# Fitting a helical minibinder to a fatty acid-binding protein

An arginine in a loop marks this site, beside a helical stretch that mixes hydrophobic side chains with lysines and a histidine. The target is an intestinal-like fatty acid-binding protein from Peromyscus, and the binder is a 92-residue minibinder. All structures were modelled, and every binding effect was predicted from those models rather than measured.

Target sequence: MAFDGSWKVDRNENYDKIMEKMGINVLKRKVAAHDNLKLTIRQEGNKFTIKESCRIRTIDVVFELGVNFNYTLADGTELSGSVSLEGNKLTGKFKRVDNGKDLIVVREISGDELILTYIYEGVEAKRIFKKE

Starting binder: KIEKVAKMIELLKKLAGYNDELFEDLYILLIVLKSVIEELEEAEDGGEKEEKKDIISELRDMIREVLDEIRDSGFEDEYFDELFALFEKLVQ

Folding the sequences together gives this model.
């Protein structure tokens, strides 16, 4: 499966700006810039298991395509939404529980990289991962 | 150095009843500091070591700022005093 494997963050684009837009304080944003994020992804049919590991926490996220679920970001922000697969793109469409605003999370394979794109309130940010 | 940071984390847990953003920030910084120190001890490449030393220096500066803000707010507690003293020894 195209997303299967272990992926380690290599670089970020606009990550500070989207965190600021989401209300994360400057100290937490500086820490997040060095979080050493690793994604371990396994797909079995429509079921995805993503182990998110960083310096401060490890979370297992399990979902089925098209099925609503709850997901908590590293800063404690609670999301509700679902993920769809179209071609080589995993598109998560979520709403923040605290304010009802939309957060879009896209995972896409591009060559030997996994590109994670966040879209929130007019700001787009990317985290680019390389396979381990 | 890892043992000193681990002790500071344990002392901070005893302060967990103080639901304050500064204490949460301090906790996060100490966890990350411990992690980066562990990575430095395992690093084999000189460039990698230097990068982690730079990160450690930045983390120490941020921890000092948070500790100073807590103290300047008038907070008084024996566990906090011990934590502050351990930090001062760590950065010497």
């Amino acid at each position: 499966m195209a997303f299967d494997g272990s992926w380690k963050v290599d670089r970020n684009e606009n990550y500070d700006k989207i965190m600021e837009k989401m209300g994360i304080n400057v100290l937490k944003r500086k820490v997040a810039a060095h979080d050493n994020l690793k994604l371990t992804i396994r797909q079995e049919g429509n079921k995805f298991t993503i182990k998110e590991s960083c310096r401060i926490r490890t979370i297992d996220v399990v979902f089925e395509l098209g099925v609503n679920f709850n997901y908590t970001l590293a800063d404690g922000t609670e999301l509700s939404g679902s993920v769809s697969l179209e071609g080589n793109k995993l598109t998560g469409k979520f709403k923040r529980v605290d304010n009802g605003k939309d957060l879009i999370v896209v995972r896409e394979i591009s060559g030997d990289e996994l590109i994670l794109t966040y879209i929130y309130e007019g700001v787009e940010a990317k985290r680019i991962f390389k396979k381990e | 150095k890892i043992e000193k940071v681990a002790k500071m984390i344990e002392l901070l847990k005893k302060l967990a009843g103080y639901n304050d953003e500064l204490f949460e920030d301090l906790y996060i910084l100490l966890i990350v500091l411990k992690s980066v120190i562990e990575e430095l001890e395992e690093a084999e490449d000189g460039g990698e070591k230097e990068e982690k030393k730079d990160i450690i220096s930045e983390l120490r500066d941020m921890i000092r700022e948070v500790l100073d803000e807590i103290r300047d707010s008038g907070f008084e507690d024996e566990y906090f005093d011990e934590l502050f003293a351990l930090f001062e020894k760590l950065v010497q």

The binder faced the target with helices 2 and 3. Each step changed the current lead, meaning the best design up to that point, and was compared with it.

## Step 1: I37M and E58D

These swaps left predicted binding about the same, and neither was kept. Binder position 37, in helix 2, had no steady target contact as isoleucine or methionine. In helix 3, Glu58 only grazed the target's Lys30 and His34, and the shorter aspartate made no lasting contact, so there was apparently little to lose.

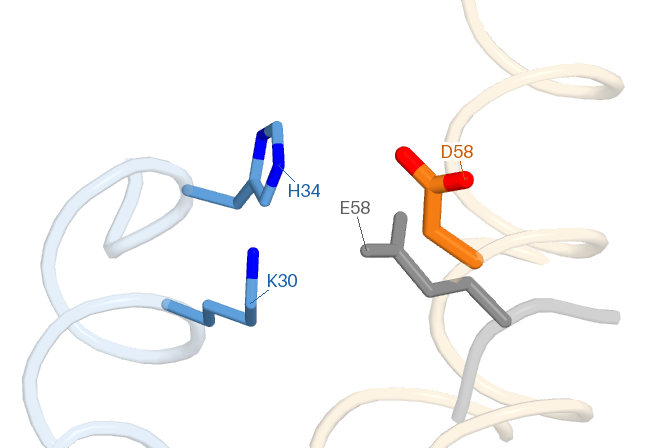
E58D near target Lys30 and His34, with the old side chain gray, the new one orange and target residues blue. These views use one predicted model apiece and draw its polar contacts as dashes; the description keeps to bonds found in a majority of the models.

## Step 2: L29A

L29A made no appreciable difference to predicted affinity and was set aside. Alanine in helix 2 still rested against target Leu27, as leucine had. Binder Asp25 took over from Glu21 in hydrogen bonding to target Asn25, and both acids picked up contacts with target Lys28, without net benefit.

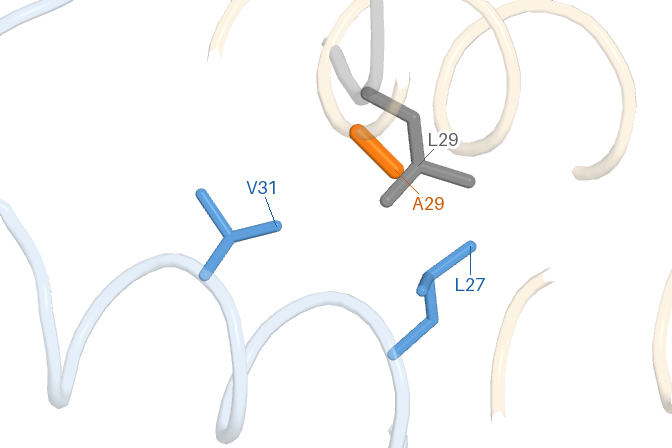
L29A with target Leu27 and Val31.

## Step 3: E39D

E39D was expected to enhance affinity and gave a new lead. Both acids at this helix 2 position formed a salt bridge with target Arg55, while binder Glu21 lost its hydrogen bond to target Asn25. Aspartate may hold the same charge with less flexibility, though the contacts alone did not explain the gain.

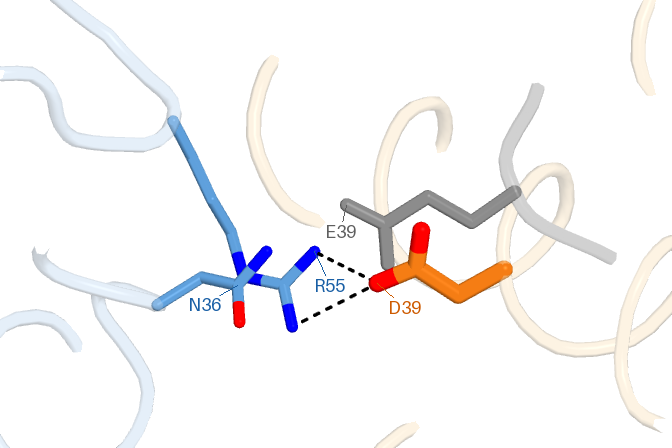
E39D with target Asn36 and Arg55.

## Step 4: I55S

With I55S, predicted binding was far weaker, and the swap was dropped. Binder Ile55, in helix 3, had packed against target His34, whereas the serine variant had no reliable bound arrangement. Removing that nonpolar surface may have cost support that this particular lead needed.

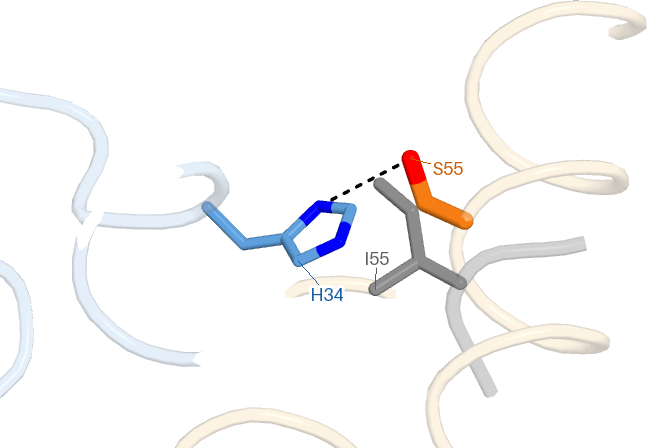
I55S with target His34.

## Step 5: I55N

I55N brought a large predicted loss and was discarded. Asparagine is nearer to isoleucine in size, but it is polar, and the variant could not be placed on the target with confidence. In this lead, neither polar residue replaced the packing against target His34.

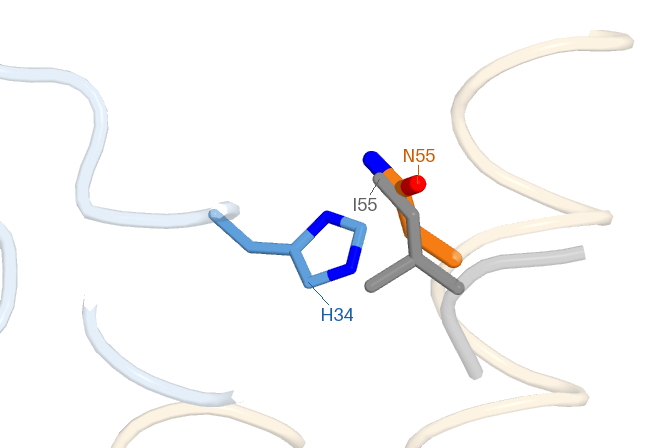
I55N with target His34.

## Step 6: K53Q and F84W

Predicted affinity was essentially unchanged by K53Q with F84W, so the lead stood. Binder positions 53 in helix 3 and 84 in helix 4 lacked steady target contacts before and after, which fitted the flat result.

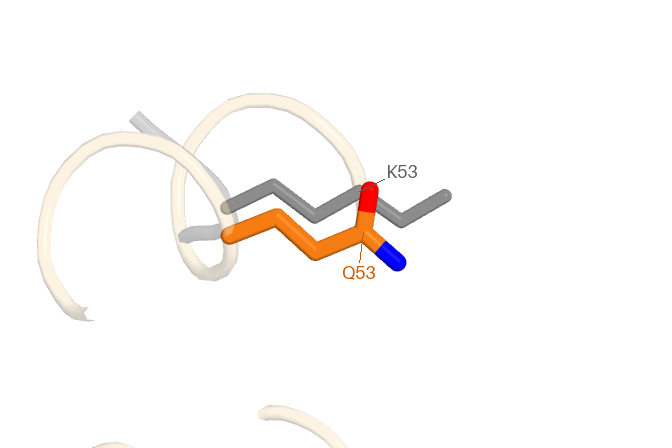
K53Q, with no target residue close enough to be drawn.

## Step 7: E58L

E58L was expected to reduce affinity sharply and was not kept. In the current lead, binder Glu58 formed a salt bridge with target Lys30. Leucine cannot pair with that positive charge, a plausible reason why no dependable complex emerged.

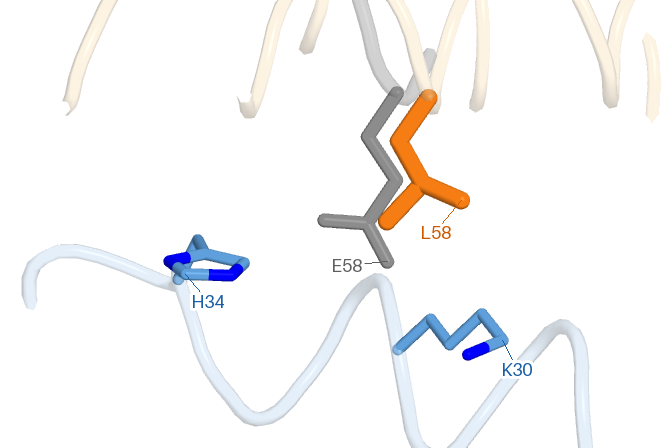
E58L with target Lys30 and His34.

## Step 8: D25E and E58R

Together, D25E and E58R made predicted binding much weaker, and both were dropped. Binder Asp25 had packed against target Leu27, and Glu58 had paired with target Lys30, but the variant's placement was uncertain. Arginine would put a positive charge beside that lysine, although the longer acid at binder position 25 may also have contributed.

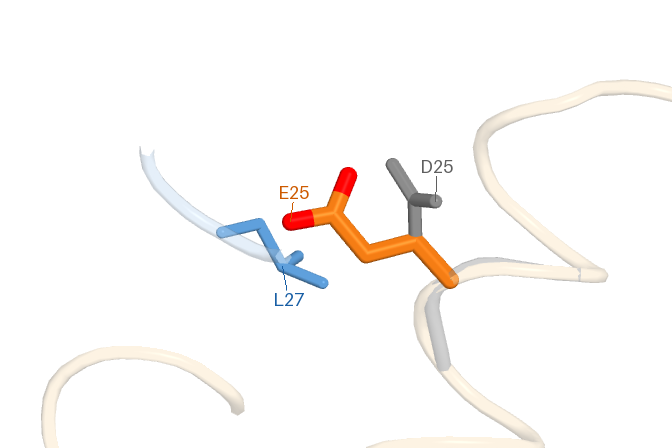
D25E near target Leu27, with the variant laid onto the earlier design's pose.

## Step 9: D25W

A large predicted loss followed D25W, leaving the lead in place. Binder Asp25 had lain against target Leu27 from helix 2, and with tryptophan no trustworthy binding mode appeared. The bulky ring may not fit there, and it also removes a negative charge near target Lys28.

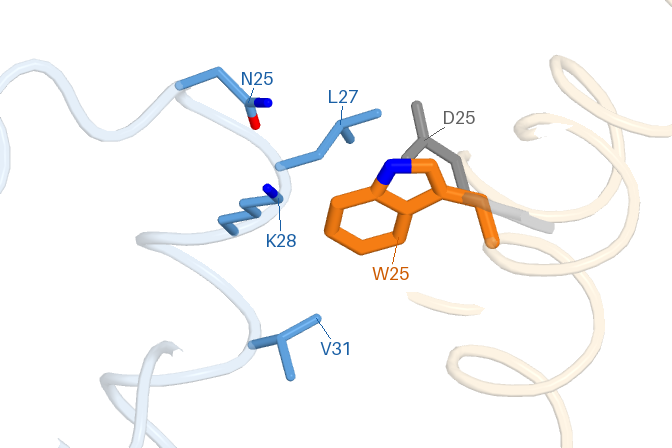
D25W with target Asn25, Leu27, Lys28 and Val31.

## Step 10: E58I and V66N

E58I with V66N was expected to reduce affinity greatly, and neither went forward. The pair removed the acid facing target Lys30 and made binder Val66, which brushed target Leu27 from helix 3, polar. No convincing complex was found. The result echoed E58L, but the two swaps could not be separated.

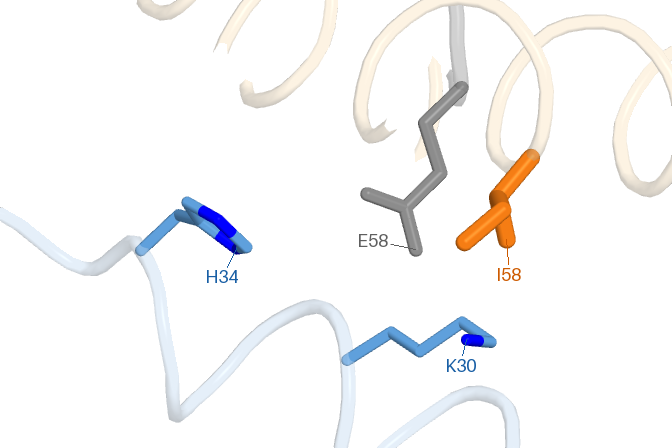
E58I with target Lys30 and His34.

## Step 11: L29A

L29A, now in a lead carrying Asp39, produced a predicted gain and was adopted. Alanine again kept the contact with target Leu27. Binder Asp25 gained a hydrogen bond to target Asn25 and a salt bridge with target Lys28, and binder Val32 packed against target Val31. The smaller side chain may have let helix 2 settle more favorably, but its neutral result in step 2 showed that the benefit depended on context.

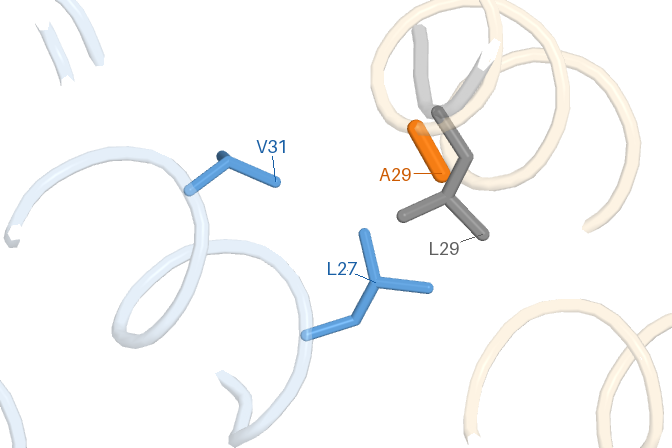
L29A with target Leu27 and Val31.

## Step 12: I28Q and I55S

Predicted binding was weaker with I28Q and I55S, so the pair was not retained. Binder Ile28, in helix 2, had packed against target Val31 and Ile56, while glutamine kept only Ile56. Binder Ser55 packed against target His34 and added a hydrogen bond to it.

Elsewhere, target Lys28 traded its salt bridge from binder Asp25 to Glu21, and binder Lys52 approached the like-charged target Arg55. Binder Val32 lost its packing on target Val31, and binder Glu58 its salt bridge with target Lys30. Thinner packing around that valine may have mattered, but neither swap could be blamed alone.

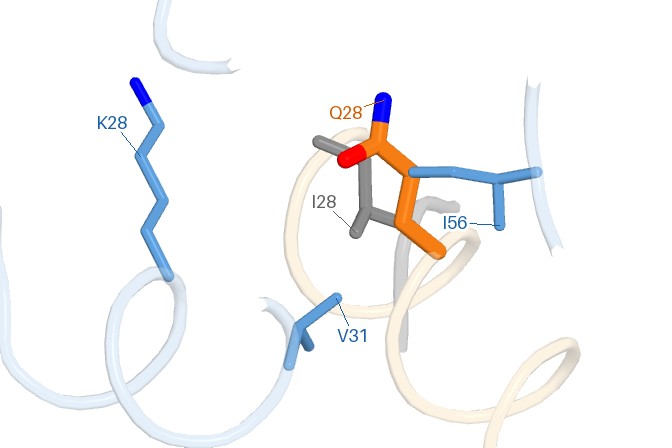
I28Q with target Lys28, Val31 and Ile56.

## Step 13: I55S and M62T

Combining I55S with M62T made predicted binding stronger, and both entered the lead. Binder Ser55 added a hydrogen bond to target His34 while still packing against it. In helix 3, Thr62 touched target Val26, Leu27 and Lys30, just as methionine had. Binder Leu26 reached target Leu27, and binder Glu21 replaced Asp25 in the salt bridge with target Lys28, while binder Glu58 lost its bridge to target Lys30.

Two smaller side chains may have let helix 3 fit differently. Serine had fared very differently in step 4, so its value seemed to depend on its surroundings, and neither swap earned sole credit.

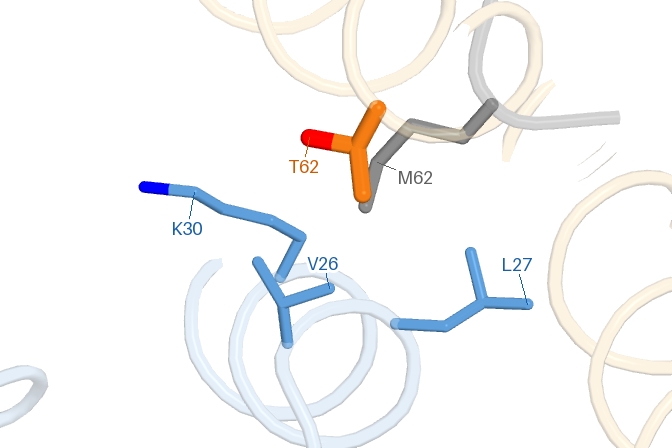
M62T with target Val26, Leu27 and Lys30.

## Step 14: I28W and I63L

I28W with I63L was expected to enhance affinity, and the pair was carried forward. Binder Trp28 packed against target Ile56 but gave up isoleucine's contact with target Val31. Binder position 63, in helix 3, only skimmed target Leu27 with either residue.

Binder Val32 gained packing on target His34, and binder Glu58 regained its salt bridge with target Lys30, although binder Thr62 left target Leu27. The benefit may have come from these neighboring adjustments.

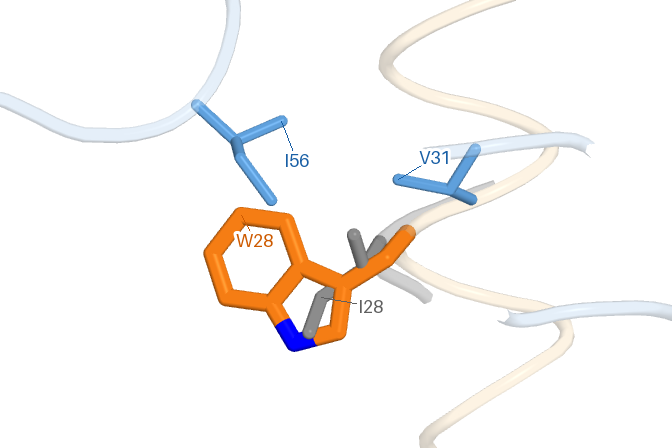
I28W with target Val31 and Ile56.

## Step 15: L22Q and D39E

The result of L22Q with D39E was a predicted loss, and the lead was unchanged. Glutamine at binder position 22, in helix 2, lost leucine's faint contact with target Leu27. Binder Glu39 kept the salt bridge with target Arg55. The outcome agreed with the preference for aspartate in step 3, though L22Q may have shared the cost.

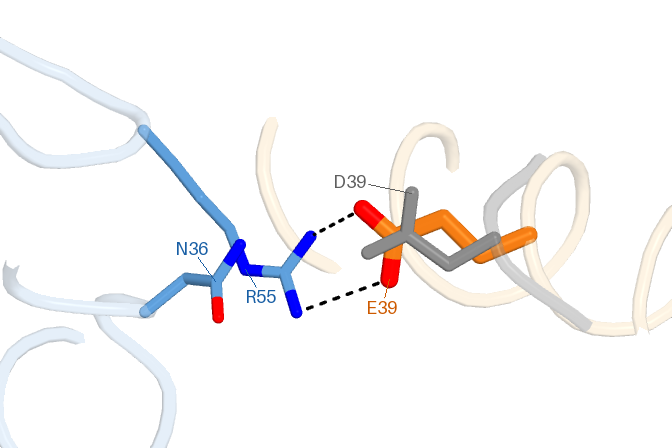
D39E with target Asn36 and Arg55.

## Step 16: K53Q and L90A

K53Q with L90A was expected to reduce affinity and was left behind. Neither binder position had a steady target contact before or after, so the interface offered no explanation. Shortening Leu90 might have loosened the packing of helix 4 within the binder.

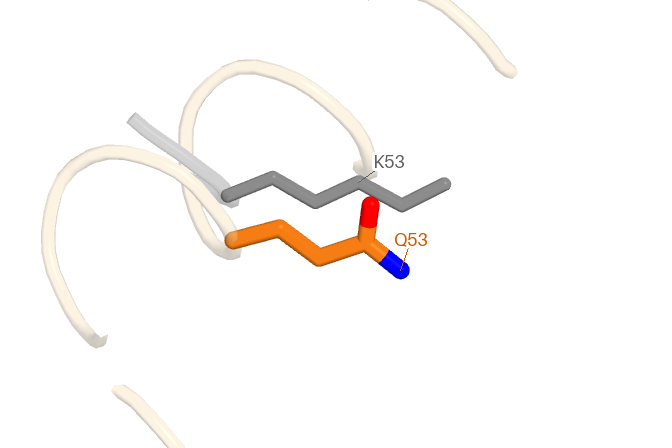
K53Q, with no target residue near enough to appear.

## Step 17: W28Q and E58D

Predicted binding grew stronger with W28Q and E58D, which became part of the lead. Binder Gln28 only lightly touched target Val31 and Ile56, where tryptophan had packed against Ile56. Binder Asp58 preserved glutamate's packing on target Lys30 and His34, along with the salt bridge to the former and the hydrogen bond to the latter.

Binder Ile31 now packed against target Ile56, and binder Val36 against target Arg55. Losing the large ring may have made room for these contacts, but neither swap was tested alone.

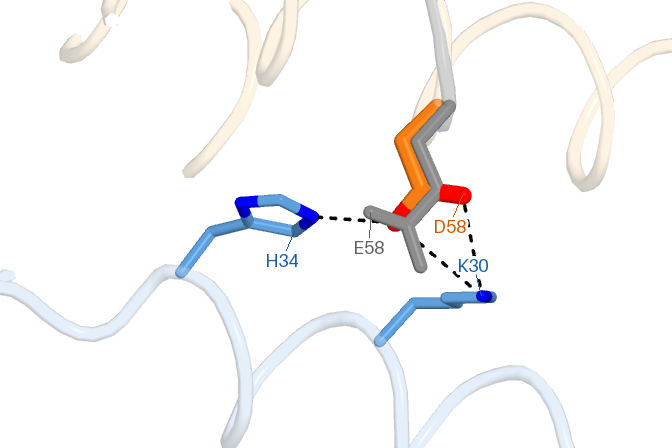
E58D with target Lys30 and His34.

## Step 18: S35V and V66L

S35V with V66L gave a steep predicted loss, and both were rejected. Binder Ser35, in helix 2, had packed against target Arg55 and hydrogen bonded to it, while binder Val66 had packed against target Leu27. The variant had no well-defined position on the target. Valine lacks serine's hydroxyl and leucine needs more room than valine, so either swap could have been responsible.

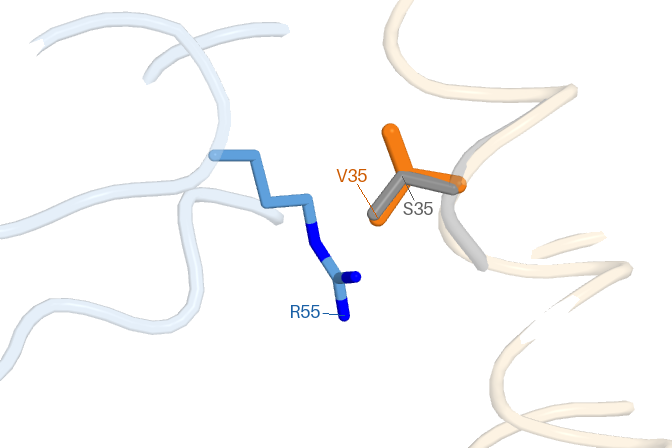
S35V near target Arg55, with the variant laid onto the earlier design's pose.

## Step 19: S55Q and V66M

S55Q with V66M made predicted binding weaker, and the current lead was retained. Binder Gln55 still packed against target His34 but lost serine's hydrogen bond, and binder Met66 kept valine's contact with target Leu27. Binder Asp25 gained a salt bridge with target Lys28. That apparently did not offset the missing hydrogen bond, the added bulk, or both.

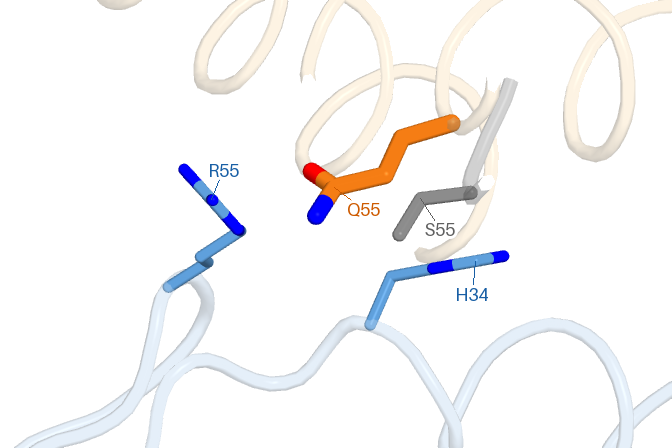
S55Q with target His34 and Arg55.

## The final design

The best design overall came from step 17. It differed from the start by I28Q, L29A, E39D, I55S, E58D, M62T and I63L. Its predicted binding was far stronger, and its interface was modelled with confidence.

Final binder: KIEKVAKMIELLKKLAGYNDELFEDLYQALIVLKSVIEDLEEAEDGGEKEEKKDSISDLRDTLREVLDEIRDSGFEDEYFDELFALFEKLVQ

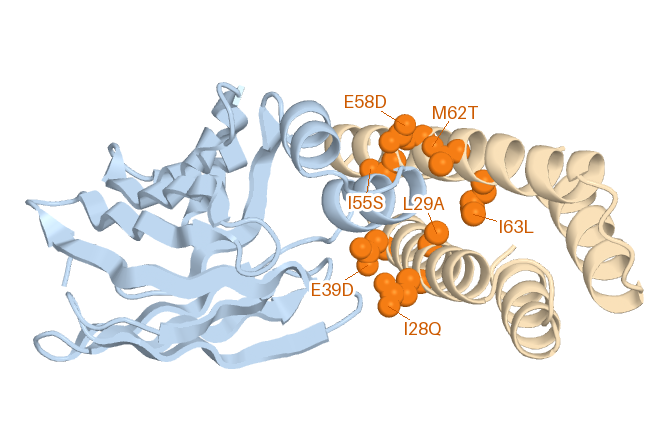
The final complex, with the target pale blue, the binder pale orange and side chains that differ from the start as orange spheres.

## What this target wants from a binder

The predictions favored short acids facing the target's positive charges. Binder Asp39 paired with target Arg55, supported by a hydrogen bond from binder Ser35 and packing from Val32 and Val36. Binder Asp58 engaged target Lys30 and His34, while binder Asp25 hydrogen bonded to target Asn25 and lay against Leu27 and Lys28.

Between these polar contacts, the models favored modestly sized side chains. Binder Leu26 and Val66 covered target Leu27, binder Ile31 met target Ile56, and binder Val32 met target Val31 and His34. Binder Leu59 packed against target Lys30 and His34, and binder Thr62 against target Val26 and Lys30. Alanine at binder position 29 helped once Asp39 was present, and serine at 55 was part of a predicted gain only alongside Thr62.

The predictions argued against tryptophan at binder position 25, loss of the acid at 58, and a lone polar swap at 55 in the early lead. Replacing Ser35 or Val66 also looked unfavorable, although that evidence came only from paired swaps.